Target, a LytR/AlgR family response regulator transcription factor from Alteromonadales: MREVELKTITLKGDNKNDEINAAPHHILFIKSSDNYCEITIQEGASTSRKLLRVSLSGLLKQLPEKTIILRCHRSYAVNLQNIQHYSGNAGGLQLSLHTIDIKIPVSRSYVKVIKDALSLIPKSC

Starting binder, a nanobody: EVQLVESGGGLVQAGGSLRLSCVASGINYNFYPAAWYRQPPGNERDWVATIIRDKPNYADSVKGRFTVSRDNAKNTLYLQMNSLEPEDTATYYCWDIDGDIWGQGTLVTVSS

This is the structural model for those sequences.
Amino acid sequence: MREVELKTITLKGDNKNDEINAAPHHILFIKSSDNYCEITIQEGASTSRKLLRVSLSGLLKQLPEKTIILRCHRSYAVNLQNIQHYSGNAGGLQLSLHTIDIKIPVSRSYVKVIKDALSLIPKSC
Amino acid sequence: EVQLVESGGGLVQAGGSLRLSCVASGINYNFYPAAWYRQPPGNERDWVATIIRDKPNYADSVKGRFTVSRDNAKNTLYLQMNSLEPEDTATYYCWDIDGDIWGQGTLVTVSS
Repeated sequence: MREVELKTITLKGDNKNDEINAAPHHILFIKSSDNYCEITIQEGASTSRKLLRVSLSGLLKQLPEKTIILRCHRSYAVNLQNIQHYSGNAGGLQLSLHTIDIKIPVSRSYVKVIKDALSLIPKSC
Repeated sequence: EVQLVESGGGLVQAGGSLRLSCVASGINYNFYPAAWYRQPPGNERDWVATIIRDKPNYADSVKGRFTVSRDNAKNTLYLQMNSLEPEDTATYYCWDIDGDIWGQGTLVTVSS
């Protein structure tokens, strides 16, 4: 049975010709610093990381409306379906991912939003 | 440079209603996801409502009285507030979550 997969889209950076192609459902998380986003993408059994000169806000606004990628921190956004579990409290969370051994922080403002979003995601994987 | 502007606040008697609006500057703006928070005088900001992919969720204190909605064609997020109580007195802020942008706030005062 095949999973439903969104088409590859082109994500554009601030500079002319600065672009990457990605299927949004294969994006695991995005980390930003200064003027760059590092986009971690699942490619079969391995992952790749791609850099794009763009703000996190600017990148996220390019994603389709039905994308399950959500900002969780001023410097992070996460694919909700890749979250294995979380720990923490109302002051902040740490997210564990299914396919890569990294913790993604959720800052205080985003705690309630992330919890609400997770309750809306089907668990049929 | 996107800015969010809340409006619709004011003074209202207990039991009354207000409709808050949050308008984003710019073209082709979306509120996916978005939220309303409020800050009572002398207190921290409290969560009021979130809307994610057209699925709303509400704080227990406002369930059944408040309704969040949006009109992306107008770059606008709404909060309909019914059956207002003095405890609802606060500055109300909209938040575009993916943009990480907060509005300036609109004051709601509910008199008993």

Numbering runs sequentially along each chain rather than by an antibody scheme. The site on the target includes helical stretches at S57–K61 and R108–L120, a strand from I69 to R71, and the loop at E65–I68. Nothing here is measured: every structure and outcome is computed. Each step mutates the reference, meaning the best design so far, which at first is the starting binder.

## Step 1: W95→V and I97→F

Do W95→V and I97→F make the binder bind better? No, predicted binding falls sharply. In the reference, these CDR3 residues cover one target helix, W95 against S109 and Y110, and I97 against Y110 and V113. The variant has no reliable pose, so its contacts are unknown. Shrinking one side chain while enlarging the other may spoil the fit, but neither can be blamed alone.

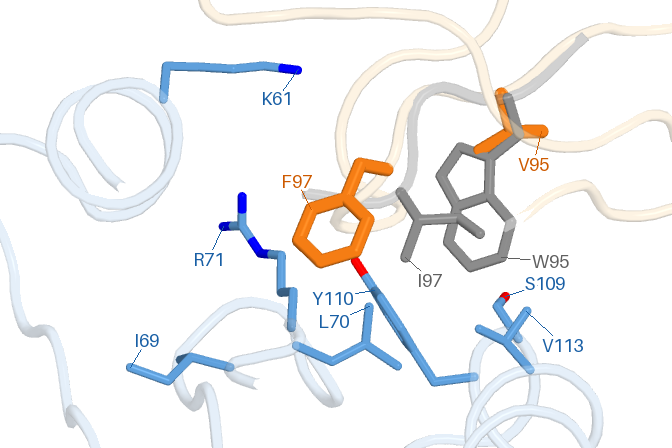
W95→V and I97→F are overlaid on the earlier pose near target S109, Y110 and V113, with old side chains gray, new ones orange and target residues blue. These views use one predicted model apiece and draw its polar contacts as dashes; a bond that most other predictions lack is treated as absent in the text.

## Step 2: W95→T and I97→Y

In the model, do W95→T and I97→Y tighten or loosen the complex? They loosen it greatly, and again no trustworthy pose emerges. This more polar pair repeats the small-at-95, aromatic-at-97 arrangement, which suggests that bulk cannot simply move from one position to the other along the target helix.

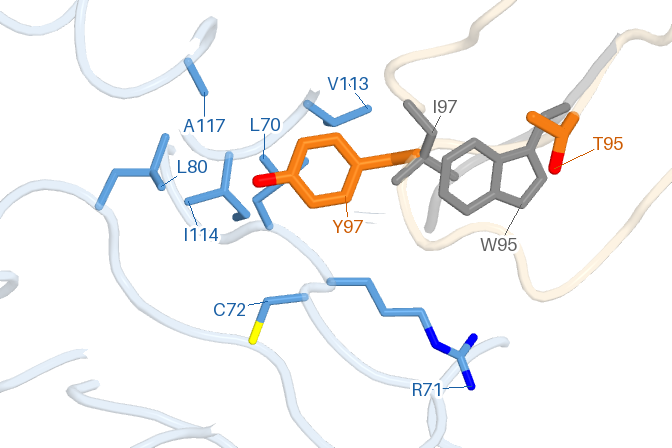
W95→T and I97→Y are overlaid on the earlier pose near target L70, R71 and V113.

## Step 3: I97→V

How does the I97→V variant bind compared with the reference? It is predicted to bind about as well. Valine is one carbon shorter but still branched and nonpolar, and it touches target Y110 and V113 just as isoleucine does. With no clear gain, I97 stays.

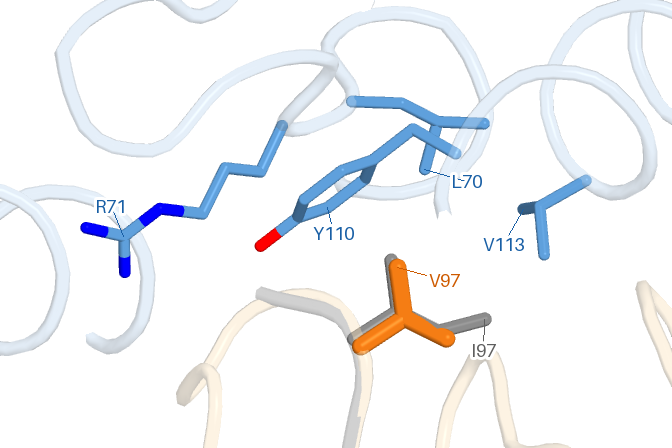
I97→V is shown with target L70, R71, Y110 and V113.

## Step 4: G99→D

Is G99→D enhancing, neutral or detrimental? It is strongly detrimental to predicted affinity. The backbone of G99, in CDR3, hydrogen-bonds to target S57, while the variant cannot be placed with confidence. One possible cause is the extra negative charge in a loop that already carries D96, D98 and D100.

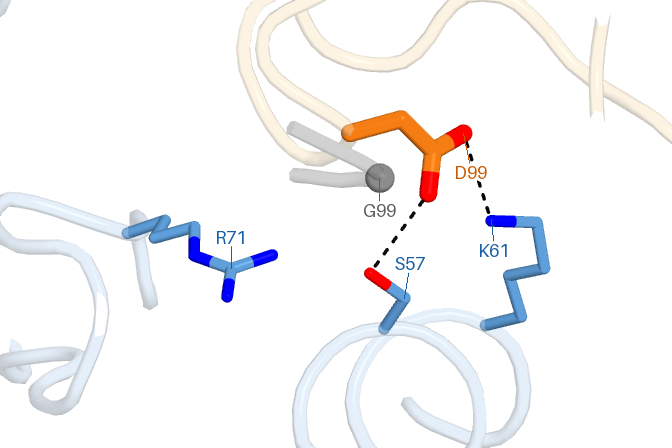
G99→D is shown with target S57, K61 and R71.

## Step 5: D98→Q

Does D98→Q help the binder stick to the target? Yes, it improves predicted binding. D98, in CDR3, rests on target L60 and hydrogen-bonds to R71, both through its own backbone and to that residue's backbone. Glutamine keeps all this, adding packing on target L70 and a hydrogen bond to the backbone of I69.

A longer, neutral amide can both donate and accept hydrogen bonds, which probably suits this strand's backbone. Elsewhere, binder I52 gains contact with target V113, and binder D54 forms a salt bridge with target K66. The variant becomes the reference.

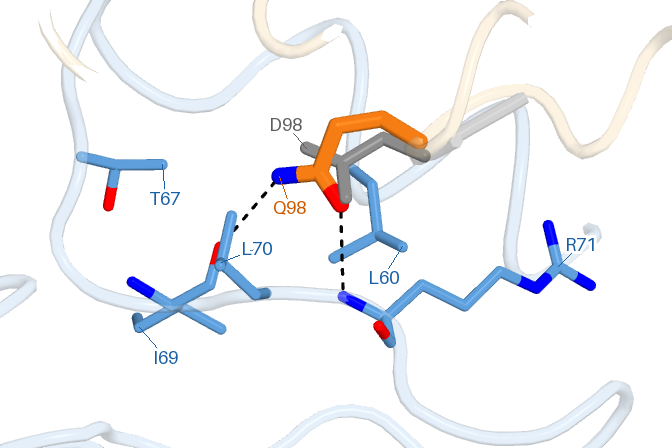
D98→Q is shown with target L60, I69, L70 and R71.

## Step 6: P33→V

Is the P33→V variant better, worse or the same? It is predicted to bind worse. Both residues sit against target L70 from CDR1, but binder Y29 loses target K61, and the newly gained I52 and D54 contacts disappear. Proline restricts the backbone, so it may be holding the loop in a shape that supports these other contacts.

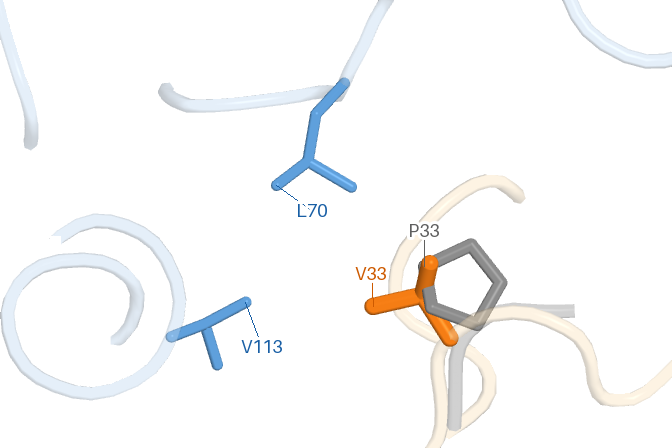
P33→V is shown with target L70 and V113.

## Step 7: P33→V and D54→E

Do P33→V and D54→E together improve binding? No, predicted binding drops. V33 still meets target L70, but E54, in CDR2, finds no lasting partner where D54 pairs with target K66. Binder R53 settles against K66, while Y29 and D96 lose target K61 and I52 loses V113. Since P33→V is unfavorable alone, the glutamate's own effect is unclear.

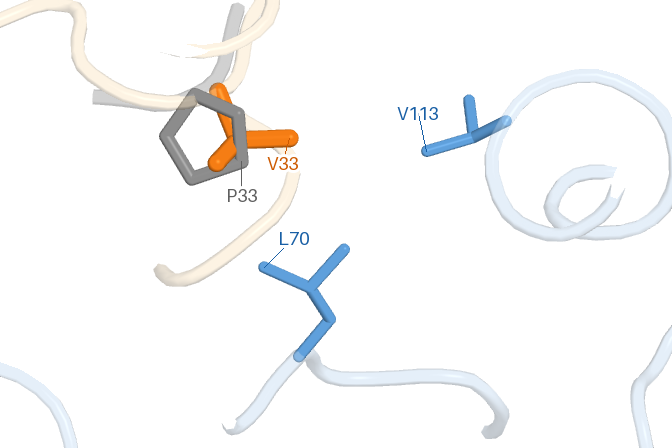
P33→V, one of the two mutations, is shown with target L70 and V113.

## Step 8: Y32→L and N57→S

Do Y32→L and N57→S tighten or loosen the modelled complex? They tighten it. In CDR1, Y32 lies against target E65, which leucine only grazes. In CDR2, serine keeps the hydrogen bond that N57 makes to target D116 but gives up the packing there. Binder I52 also loses target V113.

These lost contacts do not explain a gain, and neither mutation is tested alone. Both join Q98 in the new reference.

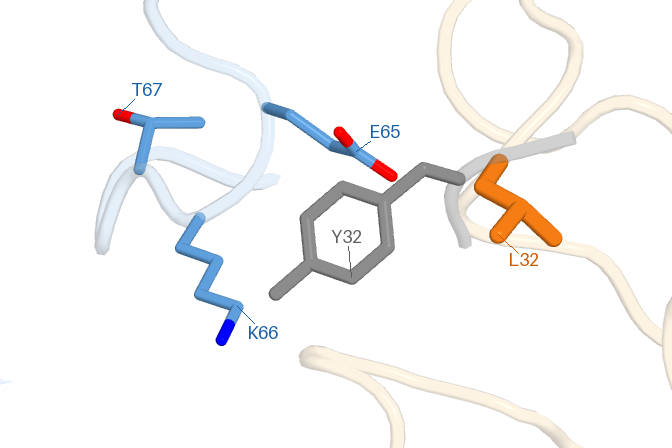
Y32→L, one of the two mutations, is shown with target E65, K66 and T67.

## Step 9: W95→Y

How does the W95→Y variant compare with the reference? It is predicted to bind much more weakly. Tryptophan spans target S109 and Y110, whereas tyrosine hydrogen-bonds to Y110 and lies against it but leaves S109. Binder D54 also loses its salt bridge to target K66. The broad double ring seems to matter more than an added hydrogen bond, consistent with the smaller replacements in steps 1 and 2.

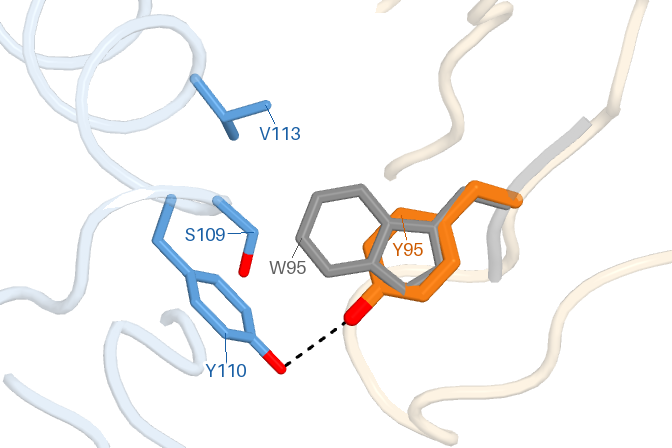
W95→Y is shown with target S109, Y110 and V113.

## Step 10: I97→V

On the current reference, is I97→V enhancing, neutral or detrimental? It is strongly detrimental in the prediction, unlike in step 3. Valine retains isoleucine's packing on target Y110 and V113 and its backbone hydrogen bond to Y110, so the local contacts offer no explanation. Farther away, binder I52 gains target D116, while D54 loses target K66. Tolerance for a mutation may depend on the rest of the binder, which now differs at three positions.

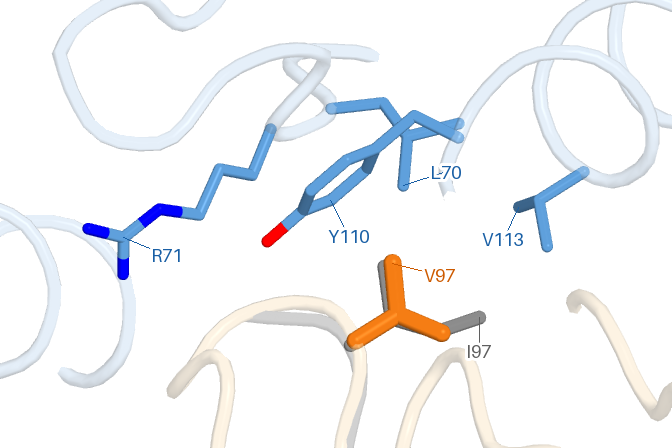
I97→V is shown with target L70, R71, Y110 and V113.

## Step 11: R53→Y and G99→L

Do R53→Y and G99→L make the binder stick better? No, they worsen predicted binding. R53, in CDR2, touches target K66 and hydrogen-bonds to its backbone, but lies near the similarly charged target R2. Tyrosine removes that charge, contacts target K66, T67 and L120, and bonds to the T67 backbone instead. L99 keeps the backbone bond to target S57 and adds packing on S57 and K61.

Yet binder Y29 and N30 both lose target K61, and framework E44 loses its salt bridge to target R108. These losses may outweigh the local gains, though the two mutations cannot be separated.

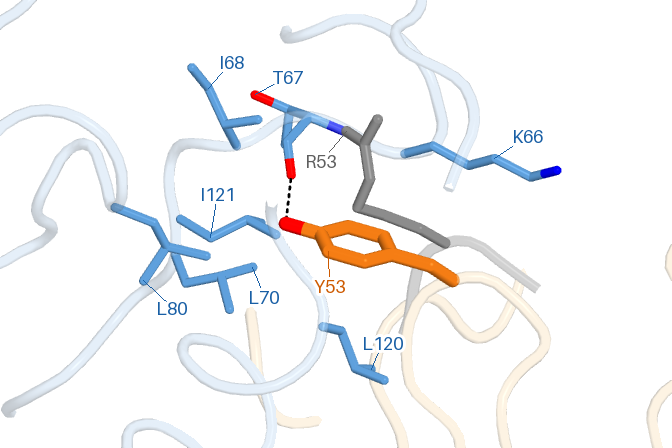
R53→Y, one of the two mutations, is shown with target K66, T67 and L120.

## Step 12: I52→D

Is I52→D better, worse or the same for binding? It is worse in the model. I52, in CDR2, rests on target A117, while aspartate makes no consistent contact. A negative charge probably fits poorly beside that nonpolar residue and the acidic target D116. Binder D46 gains a salt bridge to target K112, but R53 loses its bond to the target K66 backbone.

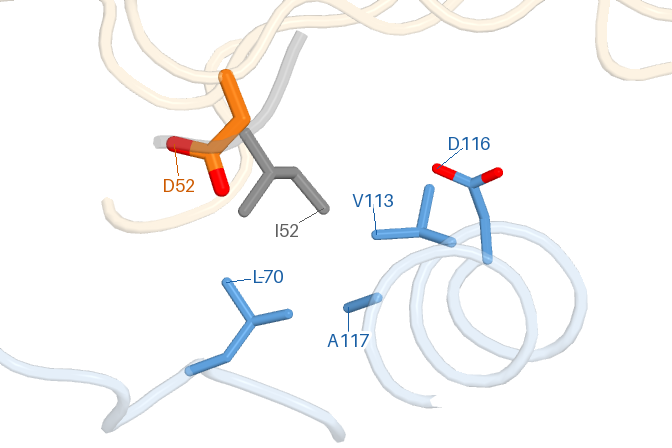
I52→D is shown with target L70, V113, D116 and A117.

## Step 13: Y29→R

Does Y29→R improve binding? No, predicted binding declines. The tyrosine ring in CDR1 lies against target K61, which arginine scarcely reaches, plausibly because the positive charges repel. Binder I52 regains target V113, but two hydrogen bonds go: from the binder's N30 backbone to target K61, and from binder S57 to target D116.

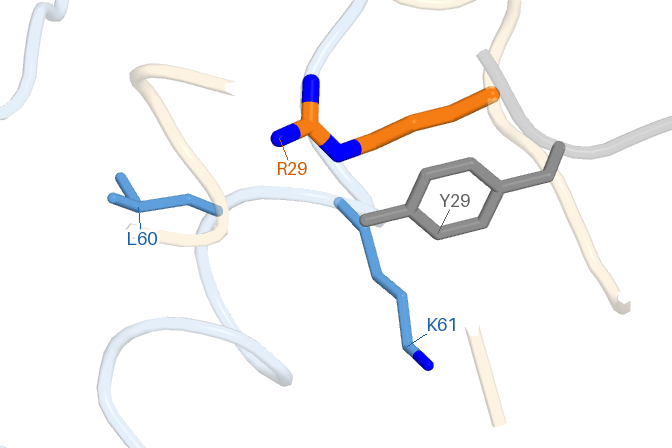
Y29→R is shown with target L60 and K61, with the old binder overlaid on the new pose.

## Step 14: R53→Y and D96→L

Do R53→Y and D96→L tighten or loosen the modelled complex? They loosen it. Y53 again trades arginine's backbone partner, target K66, for T67, and touches both. In CDR3, leucine cannot replace the D96 salt bridge to target K61 and has no stable partner. Binder Y29 and N30 lose K61 too. Stripping these contacts from the lysine is a plausible cause, but R53→Y, shared with step 11, may also contribute.

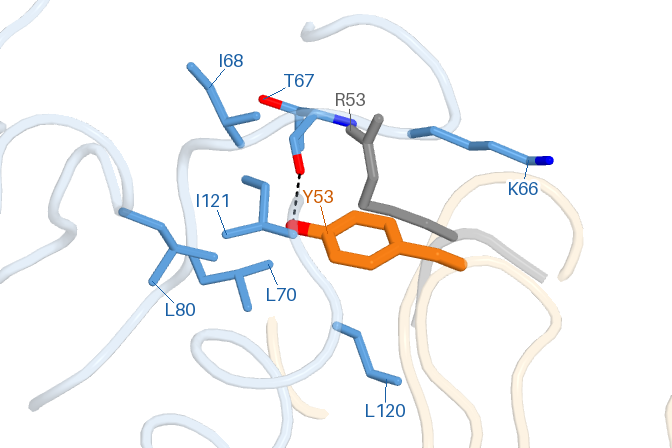
R53→Y, one of the two mutations, is shown with target K66, T67 and L120.

## Step 15: I52→R and G99→Q

How does the variant with I52→R and G99→Q compare with the reference? Its predicted binding is about the same. R52 only brushes target L70 and A117, where isoleucine packs on A117. Q99 keeps glycine's backbone bond to target S57, adds a bond to that residue's backbone, and lies against S57 and K61.

Binder Y37 gains target V113 and D46 pairs with target K112, while Y29 and N30 lose K61. Gains and losses may cancel, and position 99 appears able to hold a side chain. The reference is unchanged.

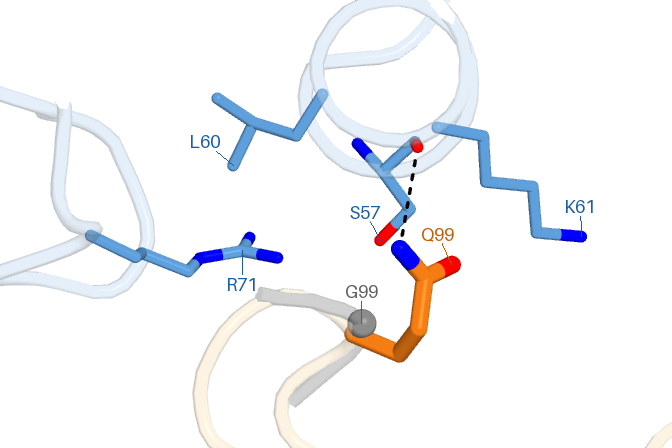
G99→Q, one of the two mutations, is shown with target S57, L60 and K61.

## Step 16: P33→W

Is P33→W enhancing, neutral or detrimental? It is strongly detrimental to computed affinity. Tryptophan keeps proline's contact with target L70 and also reaches L80, but binder Y29 and N30 lose target K61. As with valine, replacing proline seems to disturb CDR1, and the added bulk may worsen the disturbance.

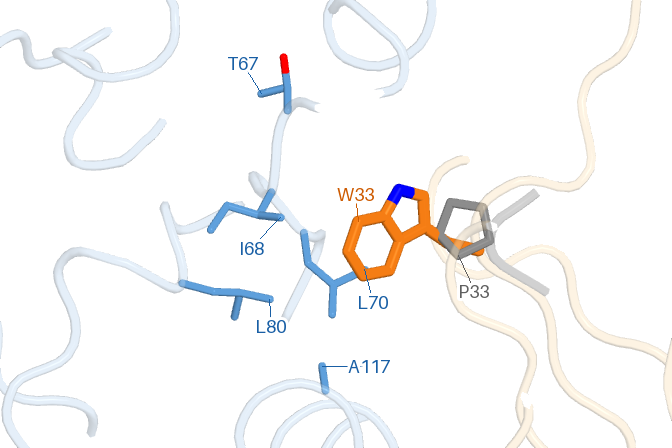
P33→W is shown with target L70, L80 and A117.

## What this target wants

The best design is the step 8 reference, carrying Y32→L, N57→S and D98→Q, and it is predicted to bind far better than the start, with a confidently modelled interface.

Its sequence: EVQLVESGGGLVQAGGSLRLSCVASGINYNFLPAAWYRQPPGNERDWVATIIRDKPSYADSVKGRFTVSRDNAKNTLYLQMNSLEPEDTATYYCWDIQGDIWGQGTLVTVSS

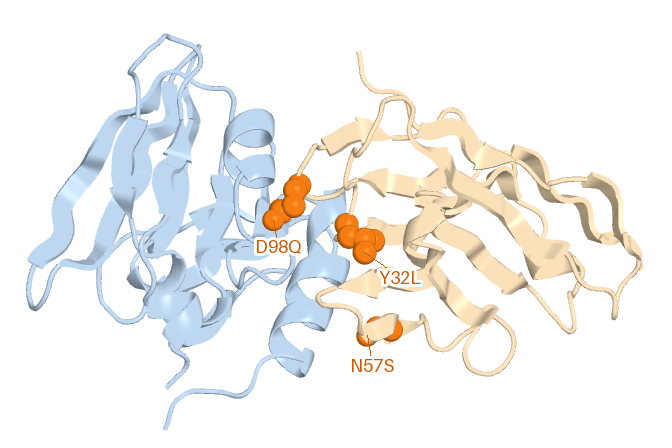
The whole final complex is shown with the target pale blue, the binder pale orange and the side chains changed from the start as orange spheres.

The predictions favor a CDR3 with tryptophan at 95 and isoleucine at 97 covering target S109, Y110 and V113, and a neutral glutamine at 98 bonding to the I69–R71 backbone. They favor surrounding target K61 with the binder's aromatic Y29, N30 backbone and acidic D96, while the rigid P33 rests on target L70.

Around this core, the favored binder sets nonpolar I52 on target A117 and R53 and D54 against K66. Leucine at 32 and a small hydrogen-bonding serine at 57 are supported only as a pair. Binder D100 bonds to target Y110, and framework E44 and R70 pair with target R108 and E65, though these three positions are untested.

The predictions argue against smaller side chains at binder positions 95 and 97, replacing P33, aspartate at 52 or 99, and arginine at 29. They also caution against adding local contacts at the expense of those around target K61.